The target is a DUF86 domain-containing protein from cyanobacteria (Cyanophyceae), possibly just one domain of it, and the binder is a nanobody.

Target sequence: MENNDEKLSAILYQITIIGEATKRLSVIFRQQHPEIPWREMAGMRDVIVHKYDQLDLDVVWDIVENKLTELLKAIAPLL

Starting nanobody: QVKLEESGGGLVQAGGSLRLSCAASERISGIYFLAWFRQAPGAEREFVAVIISGSGNTYYADSVKGRFTISRDNAKVTVYLQMNNLKREDTAVYFCAVLDFGDDDDYFGLDNYWGQGTQVTVSS

Modelled complex:
């Protein structure tokens, strides 16, 4: 990444995309799909918030660009 | 559903000041980011400032650091952007955003909300 401004902006944008995707994950849907690692996903959210505030943006970028995005793609057909 | 309403935009001479406000329709519990973005004509939307609800820490784009201050009202989910020493390059539509990380430890619940935007125009 060239600088912190570009990393901060890119991360925040990816978070908004992830947020739109998660709006369809209702309590009922999550109860119907226990095979999906919901607790591991919640752990990723916690790391995002913690590492963002510490400016460890490489870790946050990896989670939002790769790990969460890939998991949400796997969930999408079940919706 | 949280709805966001921006206000405070307008026309201002270079060197002047404006204060933008963004009010949420309901309280948000847990940890969330409150952010301002802006978009000039023909440009990509860019980050301006963010405040983190838990820590209260703030971060700014280099282009506005020292001139803009983000703050919030703890009684309501209301975020402000104080813009001082405005320049022509600050001309843009300004959007507020809430990135809601929630407070449930057992599942991922990230909600995000955007306002409709408010125009800021800086004349020379």
């Amino acid at each position: 990444m060239e600088n912190n401004d570009e990393k901060l902006s890119a991360i925040l944008y990816q978070i908004t995309i992830i947020g739109e995707a998660t709006k369809r994950l209702s309590v009922i849907f999550r109860q119907q799909h226990p095979e999906i690692p919901w607790r591991e996903m919640a752990g990723m959210r916690d790391v995002i918030v913690h590492k963002y505030d510490q400016l460890d943006l490489d870790v946050v970028w990896d989670i939002v660009e790769n790990k969460l995005t890939e998991l949400l793609k796997a969930i999408a057909p079940l919706l | 559903q949280v709805k966001l309403e921006e206000s405070g935009g307008g026309l201002v001479q270079a060197g002047g000041s404006l204060r933008l406000s963004c009010a949420a329709s309901e309280r948000i519990s847990g940890i969330y980011f409150l952010a301002w973005f802006r978009q000039a004509p023909g440009a990509e939307r860019e980050f301006v400032a963010v405040i983190i609800s838990g820590s209260g820490n703030t971060y700014y784009a280099d282009s506005v650091k020292g001139r803009f201050t983000i703050s919030r009202d703890n009684a309501k989910v209301t975020v402000y952007l104080q813009m001082n020493n405005l320049k022509r390059e600050d001309t843009a539509v300004y959007f507020c955003a809430v990135l809601d990380f929630g407070d449930d430890d057992d599942y991922f619940g990230l909600d995000n909300y955007w306002g409709q935007g408010t125009q800021v125009t800086v004349s020379s």

The site was mostly helical, with target residues Leu12, Ile15, Val49 and Tyr52 offering a hydrophobic surface and Asp5, Arg45, Asp46 and Asp53 supplying charge. Numbering is sequential along each chain, not an antibody scheme, and all substitutions are in the binder. Every structure and binding effect here was computed from modelled interfaces rather than measured.

Consider G109Q/L110I in CDR3, which improved predicted binding over the start. Gln109 only brushed the target's Thr22 and Arg45. Ile110 kept leucine's contacts with target Ile15 and Gly19 and its backbone hydrogen bond to Thr22, but traded Ile18 for Arg45. The binder's Lys65 also gained a salt bridge to target Asp5. Neither substitution could be credited alone, and both were carried forward.

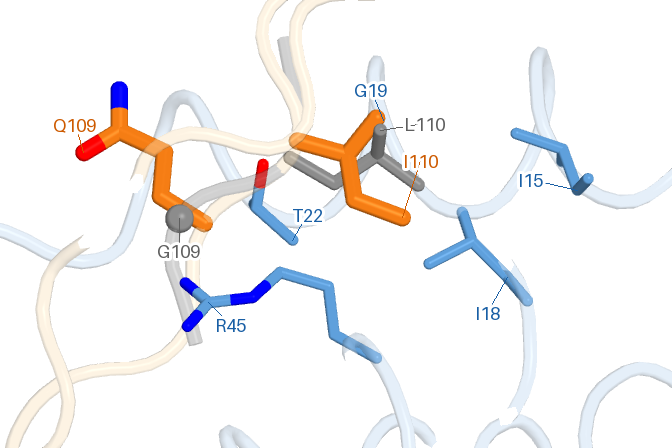
G109Q/L110I near target Ile15, Thr22 and Arg45, with old side chains gray, new ones orange and target residues blue. Here and below, any dashes link polar atoms that lie close in one sampled model; the discussion ignores those that don't recur across predictions.

With I31V/D103Q installed, the nanobody was predicted to be an equivalent binder, and the pair was not kept. In CDR1, the smaller Val31 rested on target Val49 as isoleucine had. In CDR3, Asp103 had only grazed target Arg45 and Gln103 had no steady partner, so little seemed to be at stake.

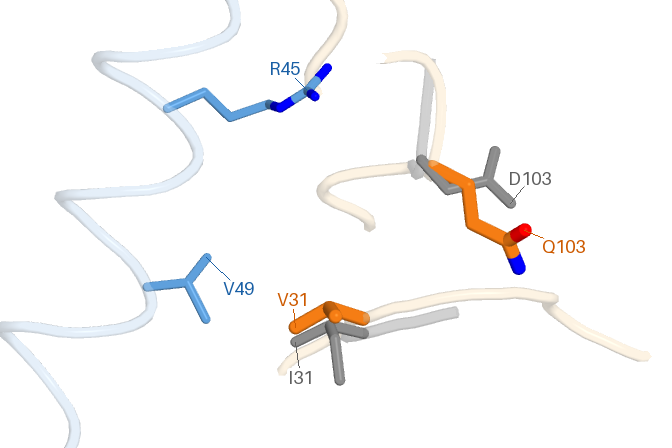
I31V/D103Q with target Arg45 and Val49.

The F33Y/I110L variant showed far poorer predicted binding and could not be placed reliably on the target. Phe33 in CDR1 had sat against target Leu12, Val49 and Tyr52. Since Leu110 had been accommodated in the starting design, the likelier problem was tyrosine's hydroxyl in those greasy surroundings.

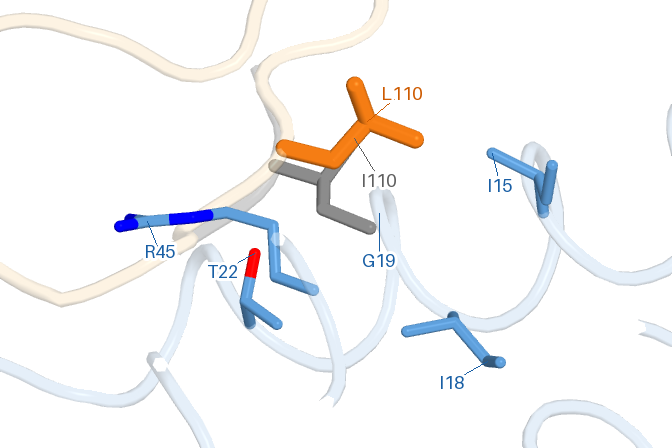
I110L, overlaid on the earlier pose, with target Ile15, Ile18 and Thr22.

The D104N/N112W variant was expected to bind far less avidly than the best design so far, and its binding mode was uncertain. Asp104 had hydrogen-bonded to target Arg45 through its backbone. Asn112 had lain against target Thr16 and Gly19, where a tryptophan may not have fitted.

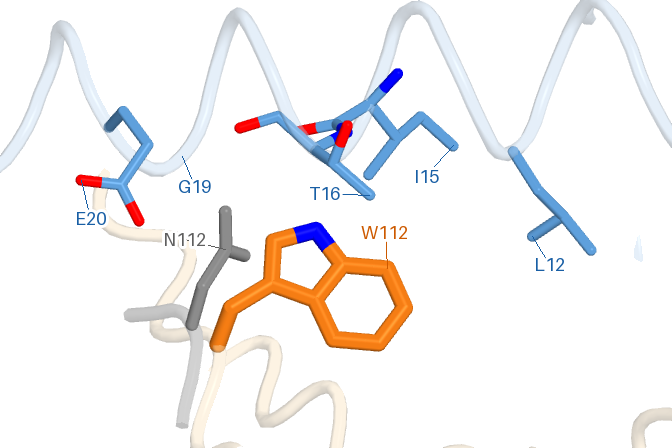
N112W with target Thr16, Gly19 and Glu20.

D100R/Q109L/I110K/N112A greatly weakened predicted binding and left no trustworthy complex. Asp100 had no regular partner, Gln109 was peripheral, and Ala112 gave up asparagine's hydrogen bond to the target's Thr16 backbone. Lys110 was one plausible culprit, putting a positive charge where isoleucine had touched target Ile15 and Arg45.

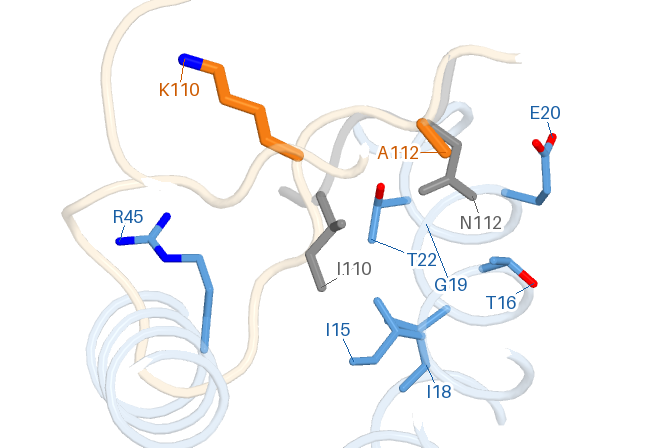
I110K/N112A, overlaid on the earlier pose, with target Ile15, Thr16 and Arg45.

Next came I52T/D103H/Y107N/F108Y, which made predicted binding much worse, with no clear placement. The binder's Ile52 in CDR2 had leaned on target Tyr52, Tyr107 on Arg30 and Trp38, and Phe108 on a patch including Ile18, Met41 and Leu68. Making all of these smaller or more polar probably cost packing, while position 103 had little contact to lose.

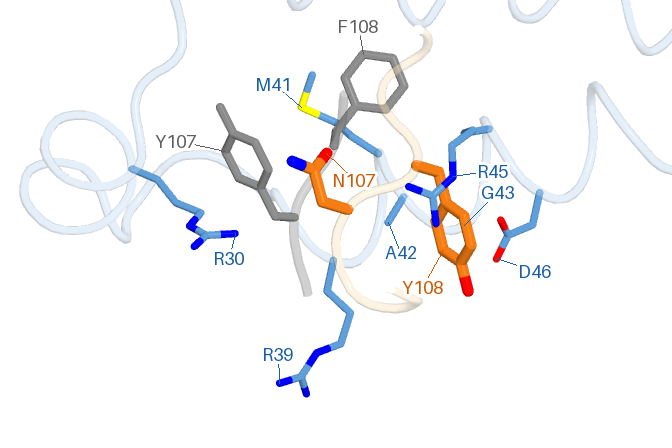
Y107N/F108Y, overlaid on the earlier pose, with target Arg30, Met41 and Arg45.

With I31P/D105P/D111E/N112A in place, the model predicted a superior binder. Pro31 kept the contact with target Val49, and Glu111 just brushed Gly19. Pro105 removed a negative charge beside target Asp46, plausibly easing repulsion. Ala112 stayed against target Thr16, losing the hydrogen bond there but making a backbone one to Lys23. The binder's Tyr107 gained a hydrogen bond to target Arg30, although Phe108 and Ile110 lost some contacts. The substitutions were kept as a set, their individual shares unknown.

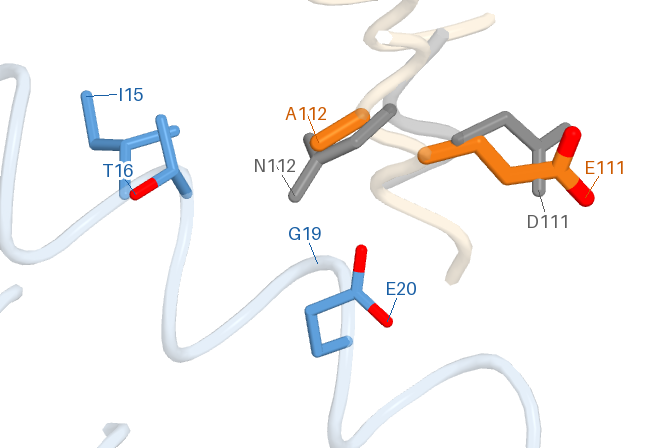
D111E/N112A with target Thr16, Gly19 and Glu20.

The D103S/E111P variant showed much poorer binding in the prediction and did not dock convincingly. The old residues had only skimmed target Arg45 and Gly19, so lost contacts did not explain it. Proline's constrained backbone may have distorted CDR3.

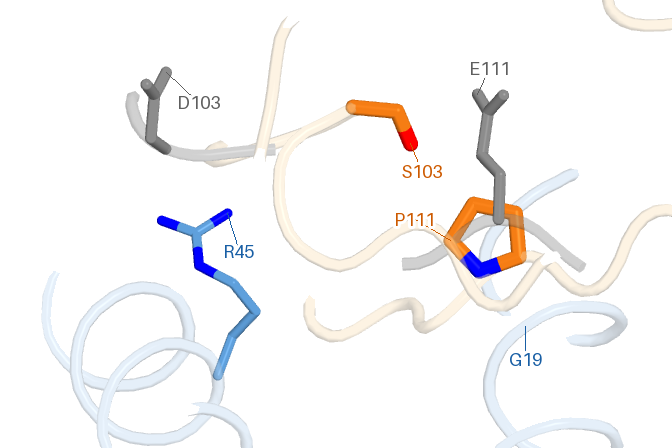
D103S/E111P, overlaid on the earlier pose, with target Gly19 and Arg45.

The N57S/D103E variant was predicted to bind more avidly than the best design so far, and replaced it. Ser57 in CDR2 preserved asparagine's hydrogen bond to target Asp53 with less bulk, while Glu103 had no steady contact. Elsewhere, the binder's Phe37, Phe108 and Ile110 gained packing against target Thr16, Thr22 and Ile18, respectively, suggesting that the whole interface had settled more closely.

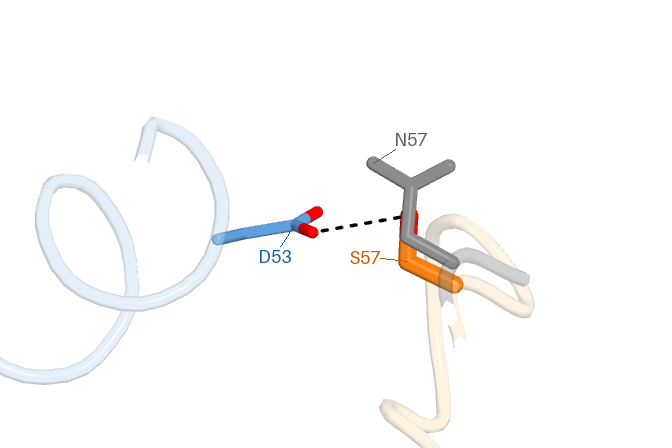
N57S with target Asp53.

S57G/G102Y/F108Y/Q109F sharply weakened modelled binding, and no dependable complex emerged. Gly57 lacked the hydroxyl that had bonded to target Asp53. Tyr102 and Phe109 added rings near target Arg45, and Tyr108 brought a hydroxyl toward Met41 and Leu68. Any of these could have been responsible.

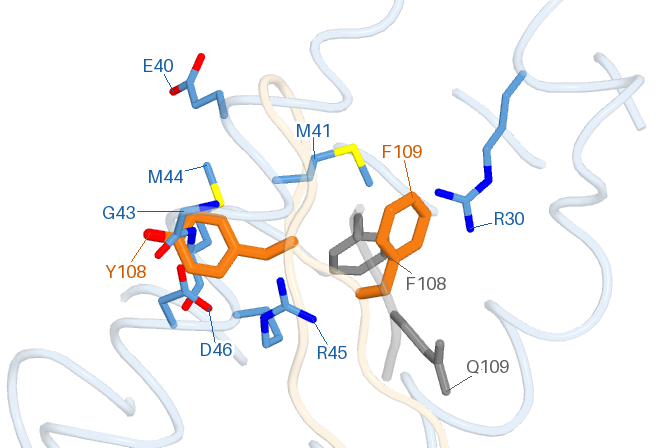
F108Y/Q109F, overlaid on the earlier pose, with target Arg30, Met41 and Arg45.

Consider Y59N/Q109D, which worsened predicted binding. Tyr59 in CDR2 had covered target Leu8, Tyr52 and Leu55 while hydrogen-bonding to both the side chain and backbone of Asp53. The shorter Asn59 retained only Leu8. Asp109 lost the backbone hydrogen bond to target Arg45, so the cost may have been shared.

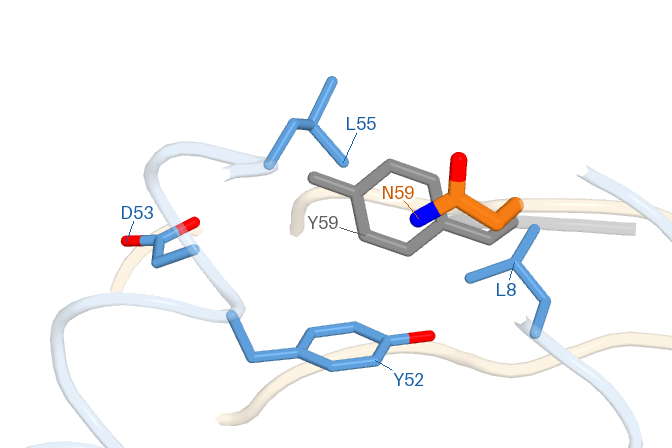
Y59N with target Leu8, Tyr52, Asp53 and Leu55.

With I52R/Y59N/L99K/F101Y installed, the nanobody was predicted to be a far inferior binder, with no credible orientation. Besides removing Tyr59 again, this put charges where Ile52 had met target Tyr52 and Leu99 had met Leu12 and Ile15. It also added a hydroxyl to Phe101, which had nestled against target Ile15, Ile48 and Val49. Burying so much polarity was presumably expensive.

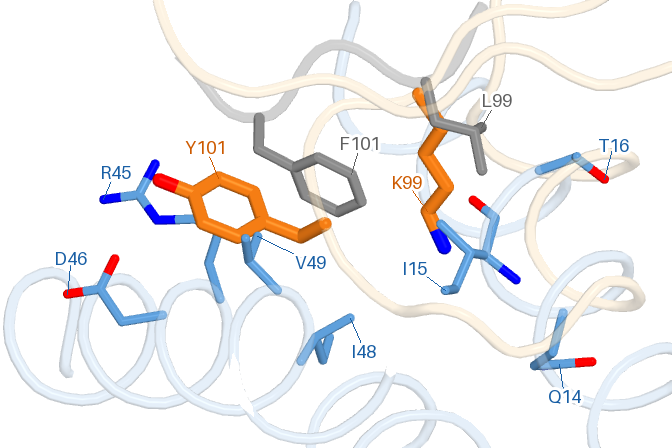
L99K/F101Y, overlaid on the earlier pose, with target Ile15, Ile48 and Val49.

The S57K/A112K variant showed far poorer computed binding, and its position was unresolved. Lysine might have seemed a match for target Asp53, but Ser57 had bonded there at short range. Ala112 had sat backbone to backbone with target Gly19, so crowding was plausible, as with tryptophan earlier.

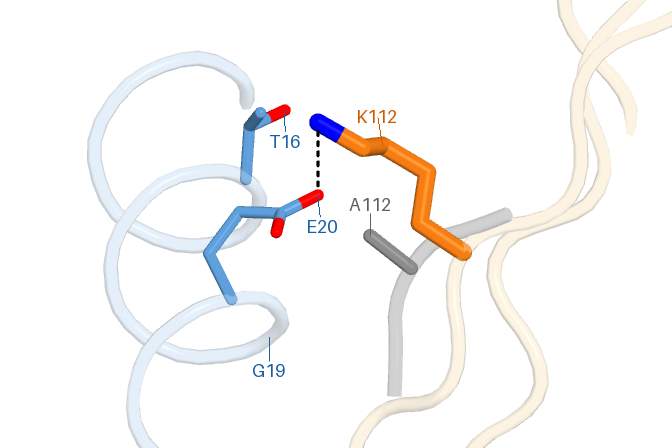
A112K with target Thr16, Gly19 and Glu20.

The I52V/D104N/Y107S/I110L variant was expected to bind much less avidly than the best design so far, and lacked a reliable fit. Val52 shortened a side chain touching target Tyr52, Asn104 removed a charge near Arg45, and Leu110 reshaped one against Ile18. Ser107 was the most drastic change, probably too short to reach target Arg30 as tyrosine had.

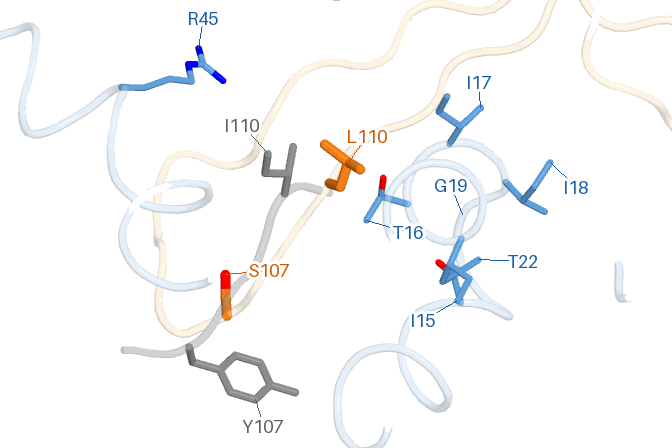
Y107S/I110L with target Ile18, Thr22 and Arg45.

S55R/S57K/Y107W/I110Y greatly weakened predicted binding, again without a believable complex. Both CDR2 serines had hydrogen-bonded to target Asp53, and long cationic replacements apparently did not rescue the variant. Larger rings at 107, by target Arg30, and at 110, by Ile18, may also have overfilled the space.

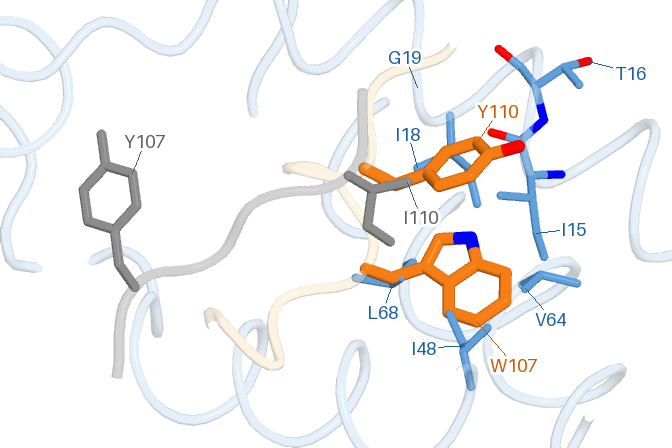
Y107W/I110Y, overlaid on the earlier pose, with target Ile15, Ile18 and Leu68.

Then came F33K/P105Y, which made predicted binding far worse and left the placement in doubt. Lys33 replaced a ring lying against target Tyr52 with a charge. Tyr105 replaced a proline whose backbone had bonded to target Arg45, possibly loosening the loop.

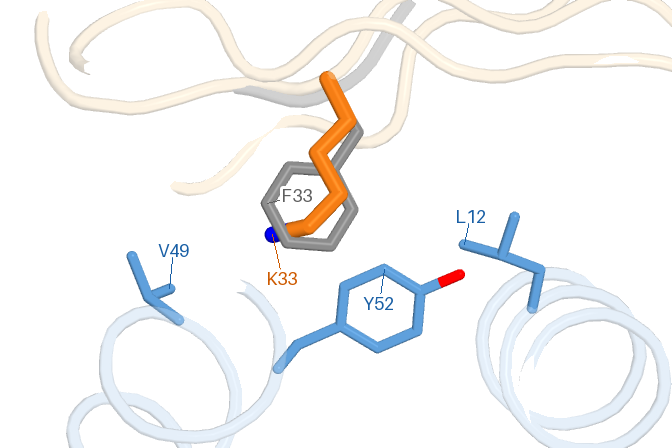
F33K, overlaid on the earlier pose, with target Leu12, Val49 and Tyr52.

With P31D/F33M/D104E/Y107K installed, the model gave a much inferior binder, though this one could be placed. Asp31 gained a salt bridge to target Arg45 and a hydrogen bond to His50, and Met33 touched Ile48 and Tyr52. However, Glu104 and Lys107 lost their backbone bonds to target Arg45, and Lys107 also lost Arg30. Those losses seemed to outweigh the new salt bridge.

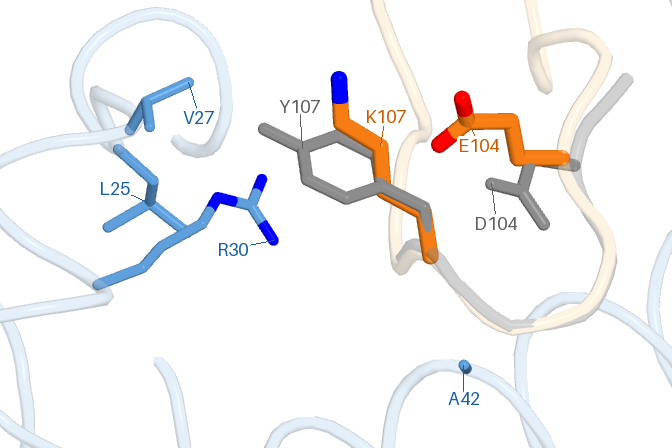
D104E/Y107K with target Val27, Arg30 and Ala42.

The Q109L/E111D variant showed far poorer predicted binding. Leu109 lost the backbone hydrogen bond to target Arg45, while Asp111 grazed Gly19 and Thr22 as glutamate had. The binder's Tyr59 and Phe108 also lost hydrogen bonds, to target Asp53 and Arg30 respectively, suggesting a shift well beyond the substituted positions.

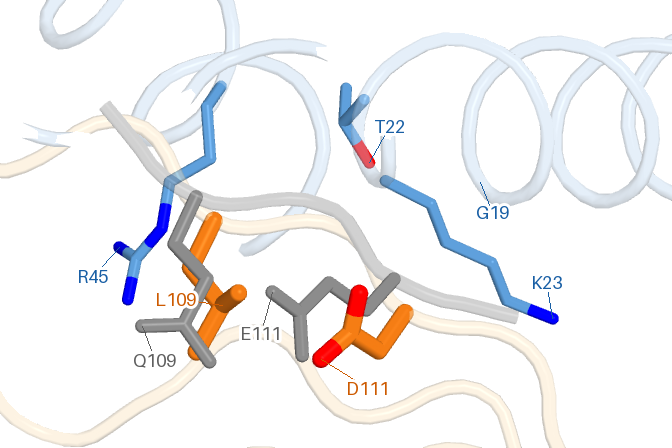
Q109L/E111D with target Gly19, Thr22 and Arg45.

The D106Y/I110V variant was predicted to bind far less avidly than the best design so far. Position 106 stayed peripheral, but lost its negative charge near target Arg39 and Arg45. The shorter Val110 touched target Ile15 and Gly19 instead of Ile18 and Arg45, and lost the backbone bond to Thr22. CDR2 contacts with target Asp53 and Leu55 slipped too.

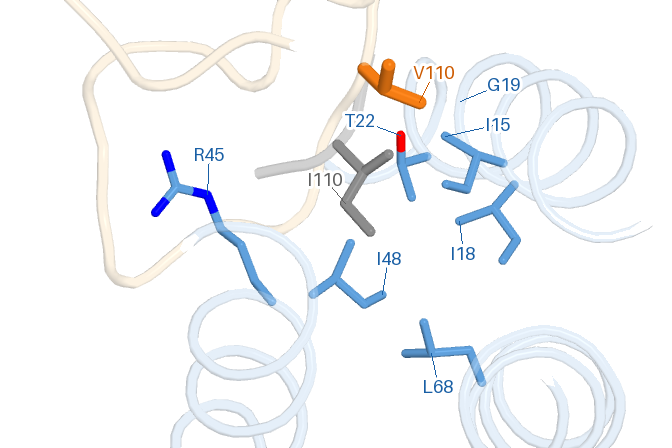
I110V with target Ile15, Ile18, Thr22 and Arg45.

The best design overall carried I31P/N57S/D103E/D105P/G109Q/L110I/D111E/N112A. It was predicted to bind far better than the start, with a confidently modelled interface.

Final sequence: QVKLEESGGGLVQAGGSLRLSCAASERISGPYFLAWFRQAPGAEREFVAVIISGSGSTYYADSVKGRFTISRDNAKVTVYLQMNNLKREDTAVYFCAVLDFGEDPDYFQIEAYWGQGTQVTVSS

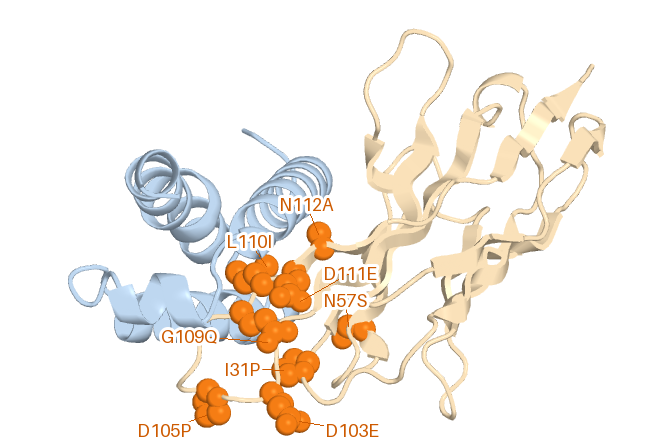
The whole final complex, with the target pale blue, the binder pale orange and side chains that differ from the start as orange spheres.

Although no substitution was tested alone, the predictions favored well-fitted hydrophobic side chains over the target's helices. These were the binder's Leu99 and Phe101 around target Ile15, Phe108 against Met41 and Leu68, Ile110 against Ile18, and Phe33 and Ile52 against Tyr52, with framework Phe37 and Phe47 covering Leu12. They also favored serines at binder positions 55 and 57 and tyrosine at 59 for target Asp53, Tyr107 for Arg30, and a small residue at 112 against Gly19. Target Arg45 was held largely by the CDR3 backbone, so loop shape appeared to matter even where side chains touched little.

By the same predictions, the things to avoid were charges or hydroxyls on the hydrophobic contacts, bulk at binder positions 110 and 112, shortening Tyr59 or Tyr107, and possibly an acidic residue beside target Asp46.